# Designing a minibinder against a PTS transporter subunit

Target, PTS lactose/cellobiose transporter subunit IIA from Erysipelotrichales: MKEYNASDLNKLAMEIILYAGDCRNLVNDAFKASGDGKNFEEIKELFNQARLKITKAHKLQTDVIQSTILNEKQEMTMLFIHAQDTLMTINSELFISENVLQLYYKSGLHLNLKLDQ

Starting binder, 85 residues: MSEKERKNRERKRKLMKMALEVYQEYEGTEEAEEAKEAALLFLLMEESPALDEILEKHIDDESKSPREILRRVRRDLRKELRKRQ

Predicted starting complex, target first:
């Protein structure tokens, strides 16, 4: 089981932030695509891509958490703590956003774009 | 989402990517510590319009190295934080 020094944690933290940020950007792309009249399959593809990005971030987080379980002296850094906060916030954004867009398409509201524009 | 909002998000990603690259390449140096601090300040101020303005000013400057860009971003974010005290 790998132990993580402060430098390792700071590198992992930045990687987590990058992957989570990619997820957030893809979620925003999905909202833009829905406003541009794209169909639900195109929206689902963007969410699938977003999920792949956040899964990479969660794996990095999980690797560190496993080390803390096996090693009581595993150090932490403030940057890693913040990265976990960022990850969990974006995870919530992904969950809520997917449900919002599913409701938008299921309700038929997306069909009103063609009449109003 | 507006074009301005999309560009701001791209600049935020660029900042974090630059910070990671500098932190890795210059490990153990003052430049690496400056990159780490820039990342921390970014997270602290991520939702601030001041961050957007600072990134617009610096992040796309092709005449400067990533290390110099991060130093200027860090400097300007620290100034902004002091104004709020």
């Amino acid at each position: 089981m790998k132990e993580y020094n402060a430098s390792d944690l700071n590198k992992l933290a930045m990687e987590i932030i990058l992957y989570a940020g990619d997820c957030r950007n893809l979620v925003n792309d999905a909202f833009k695509a829905s406003g541009d009249g794209k169909n639900f399959e195109e929206i689902k593809e963007l969410f699938n891509q977003a999920r792949l990005k956040i899964t990479k971030a969660h794996k990095l987080q999980t690797d560190v958490i496993q080390s803390t379980i096996l090693n009581e002296k595993q150090e932490m850094t403030m940057l890693f703590i913040h990265a976990q906060d960022t990850l969990m916030t974006i995870n919530s954004e992904l969950f809520i956003s997917e449900n919002v867009l599913q409701l938008y398409y299921k309700s038929g509201l997306h069909l009103n774009l063609k009449l109003d524009q | 989402m507006s074009e301005k909002e999309r560009k701001n998000r791209e600049r935020k990603r660029k900042l974090m990517k630059m910070a990671l690259e500098v932190y890795q390449e210059y490990e153990g140096t003052e430049e690496a510590e400056e990159a780490k601090e820039a990342a921390l300040l970014f997270l602290l101020m991520e939702e601030s319009p001041a961050l957007d303005e600072i990134l617009e000013k610096h992040i796309d400057d092709e005449s400067k190295s990533p290390r110099e860009i991060l130093r200027r971003v860090r400097r300007d974010l620290r100034k902004e934080l002091r104004k709020r005290q």

The target site is helical, with hydrophobic Met14, Ile17, Leu18 and Leu79 among polar residues such as Asn10, Lys11, Asp22, Arg24 and His82. The binder faces it with helices 1 and 2 and nearby loops. All structures and binding effects are computed, not measured.

Each variant mutates the binder and is compared with the best design so far.

## Variant 1

Problem: Binder Lys17 grazes target Leu18, Gln24 rests against target Lys11, and Glu46 forms a salt bridge with target Arg24. What happens to predicted binding with Lys17 to Met, Gln24 to Tyr and Glu46 to Asp?

Solution: It stays put, and the starting design stands. Met17 packs against target Leu18, Tyr24 adds a hydrogen bond to target Glu15, and Asp46 keeps the bridge, without net gain.

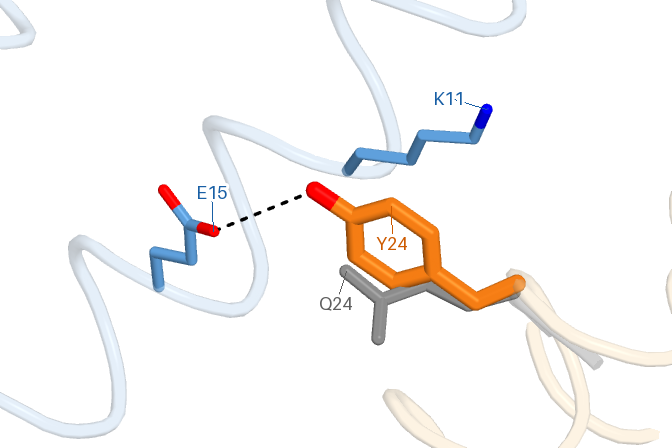
Gln24 to Tyr beside target Lys11 and Glu15, with the old side chain gray, the new orange and target residues blue. Throughout, dashed lines are the polar contacts of just the one model drawn; the text counts only contacts that most of the models share.

## Variant 2

Problem: Does Glu46 to Thr, at the loop position paired with target Arg24, improve predicted binding?

Solution: No, it stays about the same, and the mutation is not kept. Thr46 makes no lasting contact, while binder Lys36 gains target Met14. The salt bridge seems dispensable.

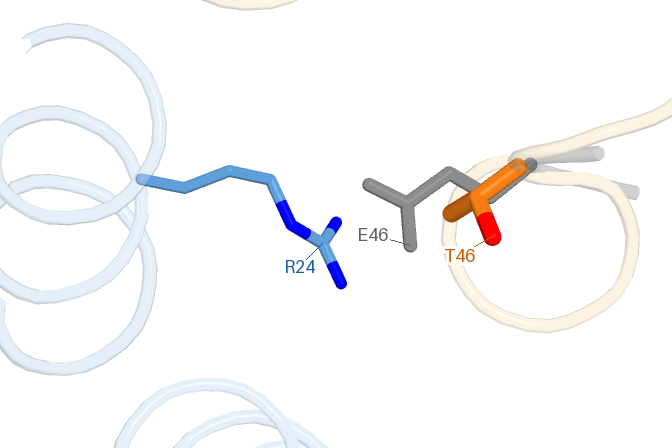
Glu46 to Thr, with target Arg24.

## Variant 3

Problem: Binder Leu20 on helix 1 contacts target Met14, Glu15 and Leu18, while Lys36 on helix 2 meets target Asn10. Is there any benefit from Leu20 to Tyr with Lys36 to Asp?

Solution: None. The pair is a predicted liability and is dropped. The binder cannot be placed reliably, so its new contacts are unknown. Tyrosine may crowd the hydrophobic patch, but either mutation could be responsible.

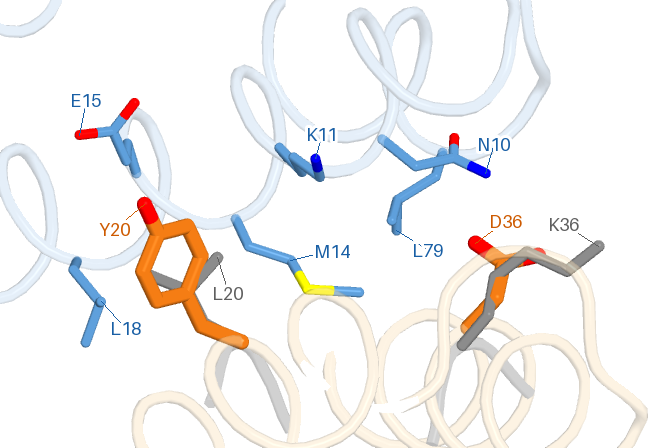
Leu20 to Tyr and Lys36 to Asp, with target Asn10, Met14, Glu15 and Leu18.

## Variant 4

Problem: Binder Gln24 on helix 1 lies against target Lys11. What happens with Gln24 to Trp?

Solution: Predicted binding decreases, so Gln24 stays. No trustworthy bound arrangement emerges. Since tyrosine is tolerated in variant 1, the larger indole may exceed the available room.

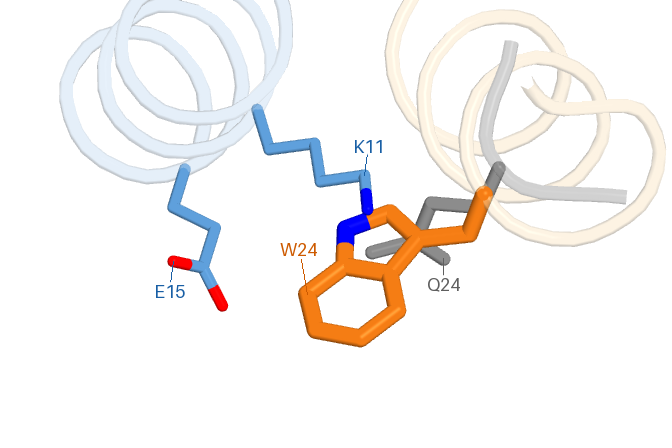
Gln24 to Trp, with target Lys11 and Glu15.

## Variant 5

Problem: Binder Arg9 contacts target Asn28, Ala39 skims target Met14 and Leu79, and Leu43 meets target Ile17 and His82. Do Arg9 to Leu, Ala39 to Ser and Leu43 to Ala help?

Solution: No, modelled binding is about the same, and none is kept. Leu9 only brushes target Asn25 and Asn28, Ser39 settles against target Leu79, and Ala43 retains target His82. Small side chains appear acceptable along this stretch of helix 2.

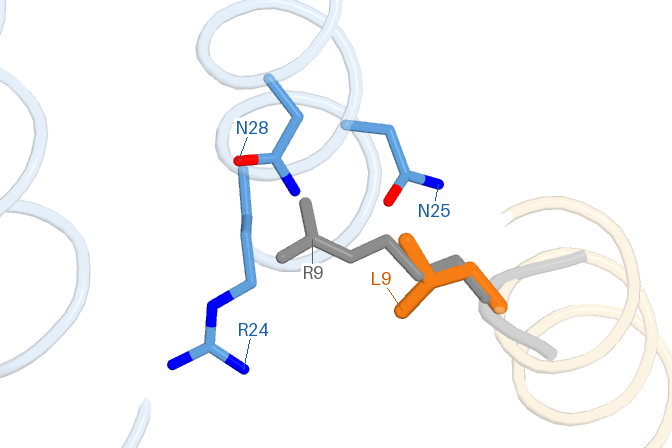
Arg9 to Leu, with target Arg24, Asn25 and Asn28.

## Variant 6

Problem: Binder Arg13 on helix 1 forms a salt bridge with target Asp22, and Ala39 lies near target Met14 and Leu79. Is there any benefit from Arg13 to Leu with Ala39 to Ile?

Solution: None. Predicted binding is worse, and both are discarded. With no dependable model of the complex, lost charge pairing and crowding at position 39 are only possible explanations.

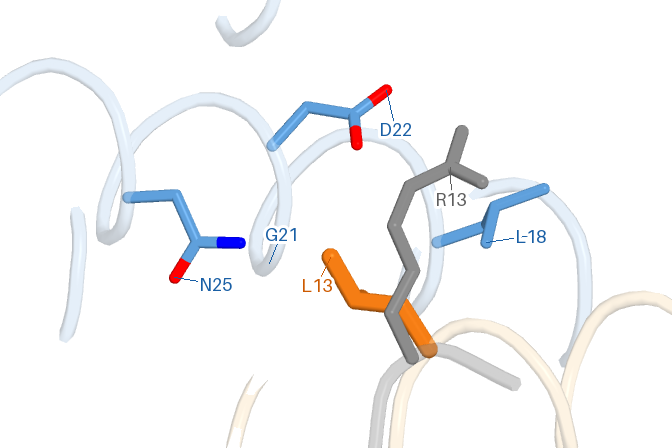
Arg13 to Leu, with target Leu18, Gly21, Asp22 and Asn25.

## Variant 7

Problem: Binder Arg9 on helix 1 leans on target Asn28. What happens with Arg9 to Ala?

Solution: Predicted binding holds steady, and Arg9 remains. Ala9 hardly reaches target Asn25, while binder Lys36 picks up target Met14. The long arginine apparently contributes little here.

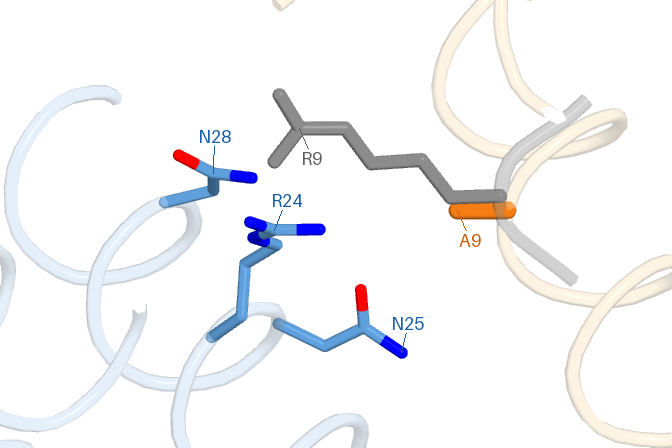
Arg9 to Ala, with target Arg24, Asn25 and Asn28.

## Variant 8

Problem: Binder Leu44 on helix 2 has no stable target contact. Does Leu44 to Glu improve predicted binding?

Solution: Yes, it rises greatly, making this the best design so far. Glu44 also lacks a stable contact, and binder Leu20 loses target Glu15, so the contacts do not explain the gain. A charged side chain may suit an exposed position better than leucine.

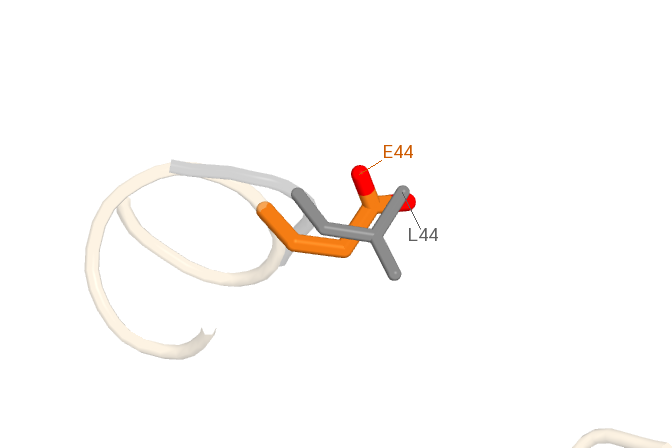
Leu44 to Glu, with no target residue close enough to draw.

## Variant 9

Problem: Binder Ala19 on helix 1 lightly touches target Met14. Is there any benefit from Ala19 to Tyr?

Solution: None. It is a large predicted liability and is dropped. Tyr19 still only grazes target Met14, binder Leu20 regains target Glu15, and binder Glu46 loses its salt bridge. That bridge seems dispensable in variant 2, so the bulky ring may instead disturb how the helices sit.

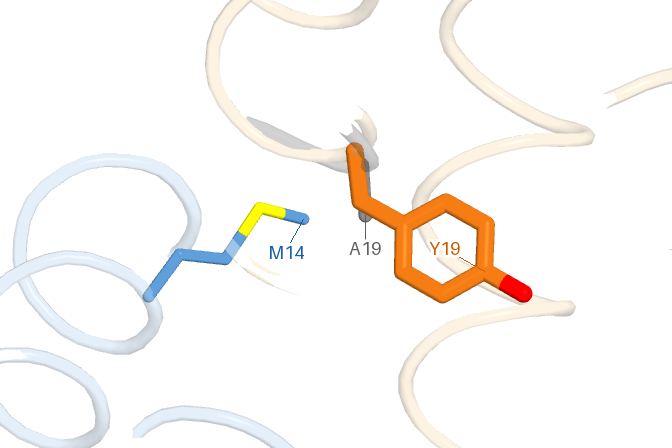
Ala19 to Tyr, with target Met14.

## Variant 10

Problem: Binder loop residue Glu47 just reaches target Arg24. What happens with Glu47 to Asp?

Solution: Computed binding stays put, and Glu47 is retained. The shorter aspartate makes no persistent contact, suggesting that the marginal touch matters little.

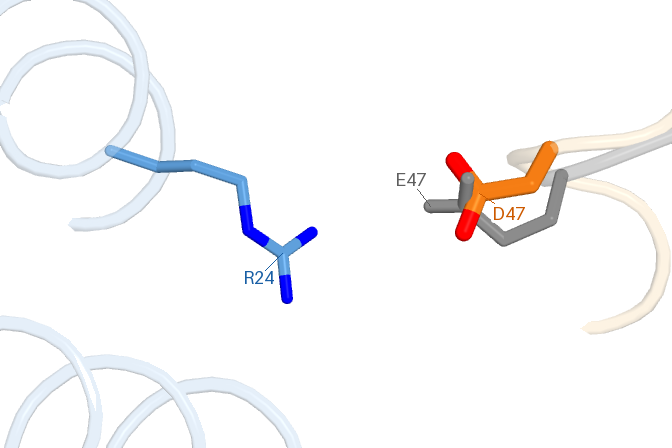
Glu47 to Asp, with target Arg24.

## Variant 11

Problem: Binder Glu5 on helix 1 has no steady target partner, Ala39 skims target Met14 and Leu79, and Leu43 contacts target Ile17 and His82. Do Glu5 to Arg, Ala39 to Leu and Leu43 to Phe help?

Solution: No, predicted binding is far worse, and all are discarded. Arg5 stays unengaged, Leu39 meets target Met14, and Phe43 adds target Leu79. However, binder Met16 loses target Met14 and binder Lys36 loses target Asn10. Added bulk may displace neighbouring contacts, though no mutation is isolated.

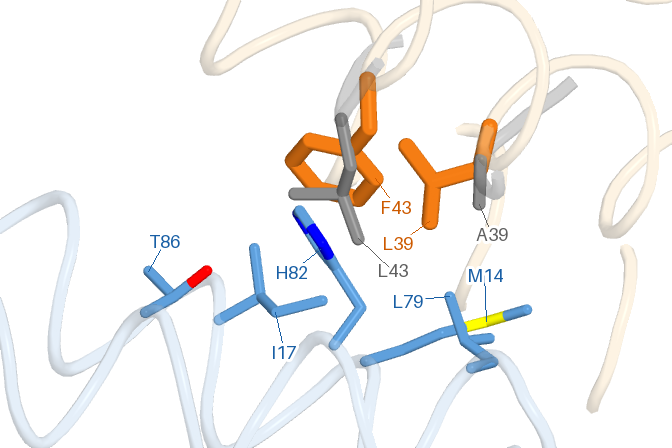
Leu43 to Phe and Ala39 to Leu, with target Met14, Ile17, Leu79 and His82.

## Variant 12

Problem: Binder Tyr23 contacts target Ser7, Lys11 and Met14 and hydrogen-bonds to target Asn10. Binder Glu27, in a loop, hydrogen-bonds to target Ser7 and pairs with target Lys11, while Lys36 touches target Asn10 and Met14. Is there any benefit from Tyr23 to His, Glu27 to Lys and Lys36 to Glu?

Solution: Yes, a predicted benefit, and all three carry forward. His23 gives up target Asn10, which now hydrogen-bonds to binder Glu36, and Lys27 forms a salt bridge with target Asp8. Binder Ala39 gains target Met14, and Leu20 trades target Lys11 for Glu15. The two charge reversals may suit this polar end of the site, but credit belongs to the set.

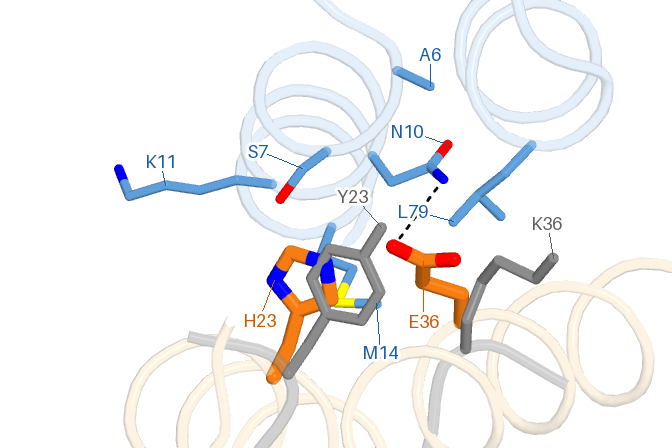
Tyr23 to His and Lys36 to Glu, with target Ser7, Asn10, Lys11 and Met14.

## Variant 13

Problem: Binder Gln24 touches target Lys11, and Leu40 on helix 2 rests on target Leu79 and His82. What happens with Gln24 to Glu and Leu40 to Trp?

Solution: Predicted binding increases, and both join the best design so far. Glu24 stays against target Lys11, while Trp40 extends the packing to target Met78. Binder Phe42 gains target Ile17, and binder Arg13 replaces Met16 against target Leu18. Broader hydrophobic coverage, an acid near lysine, or both may help.

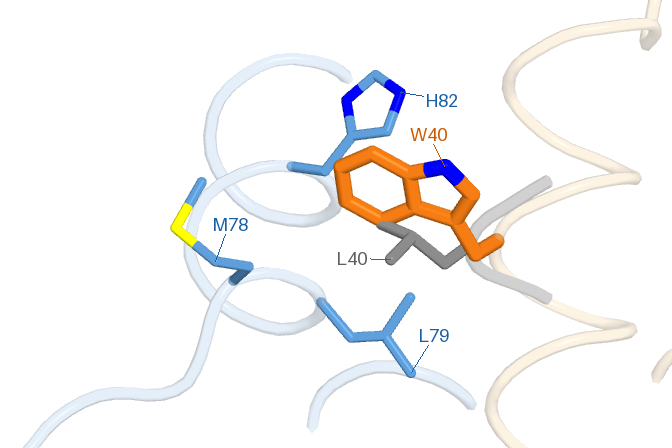
Leu40 to Trp, with target Met78, Leu79 and His82.

## Variant 14

Problem: Binder Met1 touches target Lys32, Lys27 pairs with target Asp8, and Trp40 covers target Met78, Leu79 and His82. Do Met1 to Lys, Lys27 to Arg and Trp40 to Gln improve predicted binding?

Solution: No, it stays about the same, and none is kept. Lys1 disengages, Arg27 adds a hydrogen bond to target Ser7, and Gln40 loses target Met78 but hydrogen-bonds to target His82. Binder His23 gains target Asn10 as Phe42 loses target Ile17. New polar contacts may offset the lost packing.

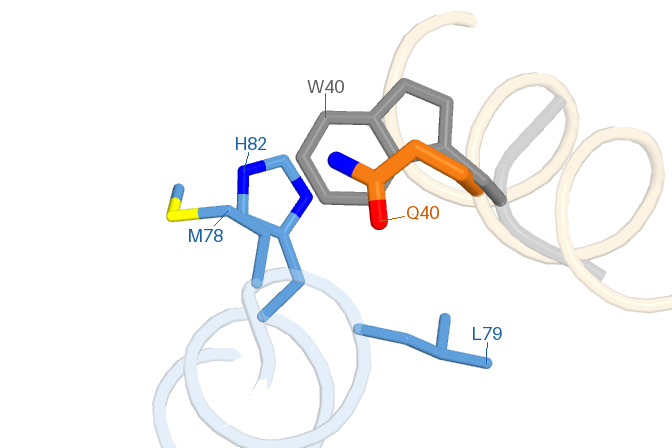
Trp40 to Gln, with target Met78, Leu79 and His82.

## Variant 15

Problem: Binder Arg13 touches target Leu18 and pairs with target Asp22, near the like charge of target Lys53. Binder Glu44 now hydrogen-bonds to target His82, and Glu46 pairs with target Arg24. Is there any benefit from Arg13 to Lys, Glu44 to Asp and Glu46 to Lys?

Solution: Neither benefit nor harm is predicted, so nothing carries forward. Lys13 keeps the salt bridge and Asp44 the hydrogen bond, which probably cushions the change, while Lys46 loses its partner. Binder Met16 regains target Leu18, and Phe42 leaves target Ile17.

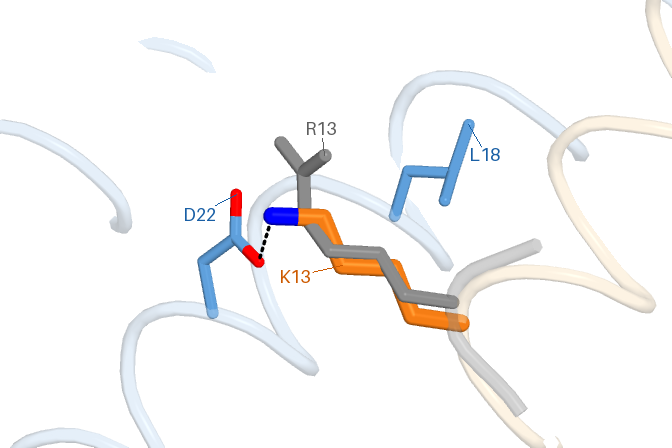
Arg13 to Lys, with target Leu18 and Asp22.

## Variant 16

Problem: Binder Glu36 hydrogen-bonds to target Asn10, Leu43 contacts target Ile17, His82 and Thr86, and Glu47 now pairs with target Arg24. What happens with Glu36 to Val, Leu43 to Ser and Glu47 to Arg?

Solution: Predicted binding decreases, and the set is dropped. Val36 touches target Asn10 and Leu79 without a hydrogen bond, Ser43 keeps only target His82, and Arg47 disengages. Binder Phe42 loses target Ile17, and Glu44 its bond to target His82. These losses probably add up, since shrinking position 43 is tolerated in variant 5.

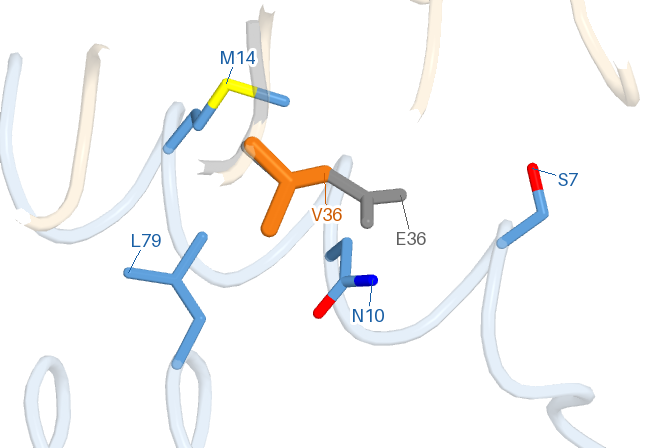
Glu36 to Val, with target Ser7, Asn10, Met14 and Leu79.

## What the target wants

The overall best is variant 13, with a confidently modelled interface and far better predicted binding than the start. It carries Tyr23 to His, Gln24 to Glu, Glu27 to Lys, Lys36 to Glu, Leu40 to Trp and Leu44 to Glu.

Final binder: MSEKERKNRERKRKLMKMALEVHEEYKGTEEAEEAEEAAWLFLEMEESPALDEILEKHIDDESKSPREILRRVRRDLRKELRKRQ

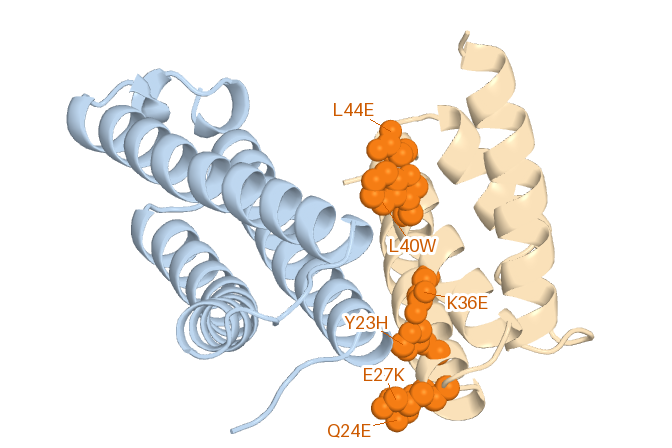
The final complex, with the target pale blue, the binder pale orange and side chains that differ from the start as orange spheres.

The predictions favor a hydrophobic centre, with binder Met16, Leu20, Ala39, Trp40, Phe42 and Leu43 covering target Met14, Ile17, Met78, Leu79 and His82. Glutamine is also tolerated at position 40 alongside other mutations.

Around that centre, they favor positive side chains at binder positions 13 and 27 for target Asp22 and Asp8, glutamates at 24 and 36 for target Lys11 and Asn10, and histidine at 23, although this evidence comes from combined mutations. Glutamate in place of binder Leu44 is the only isolated gain, and its bond to target His82 appears only later. Binder positions 9 and 46 are forgiving.

The predictions argue against tyrosine at binder position 19 and tryptophan at 24. Less certainly, they disfavor extra bulk at 20, 39 and 43, losing the charge at 13, and stripping several contacts from helix 2 and its adjoining loop at once.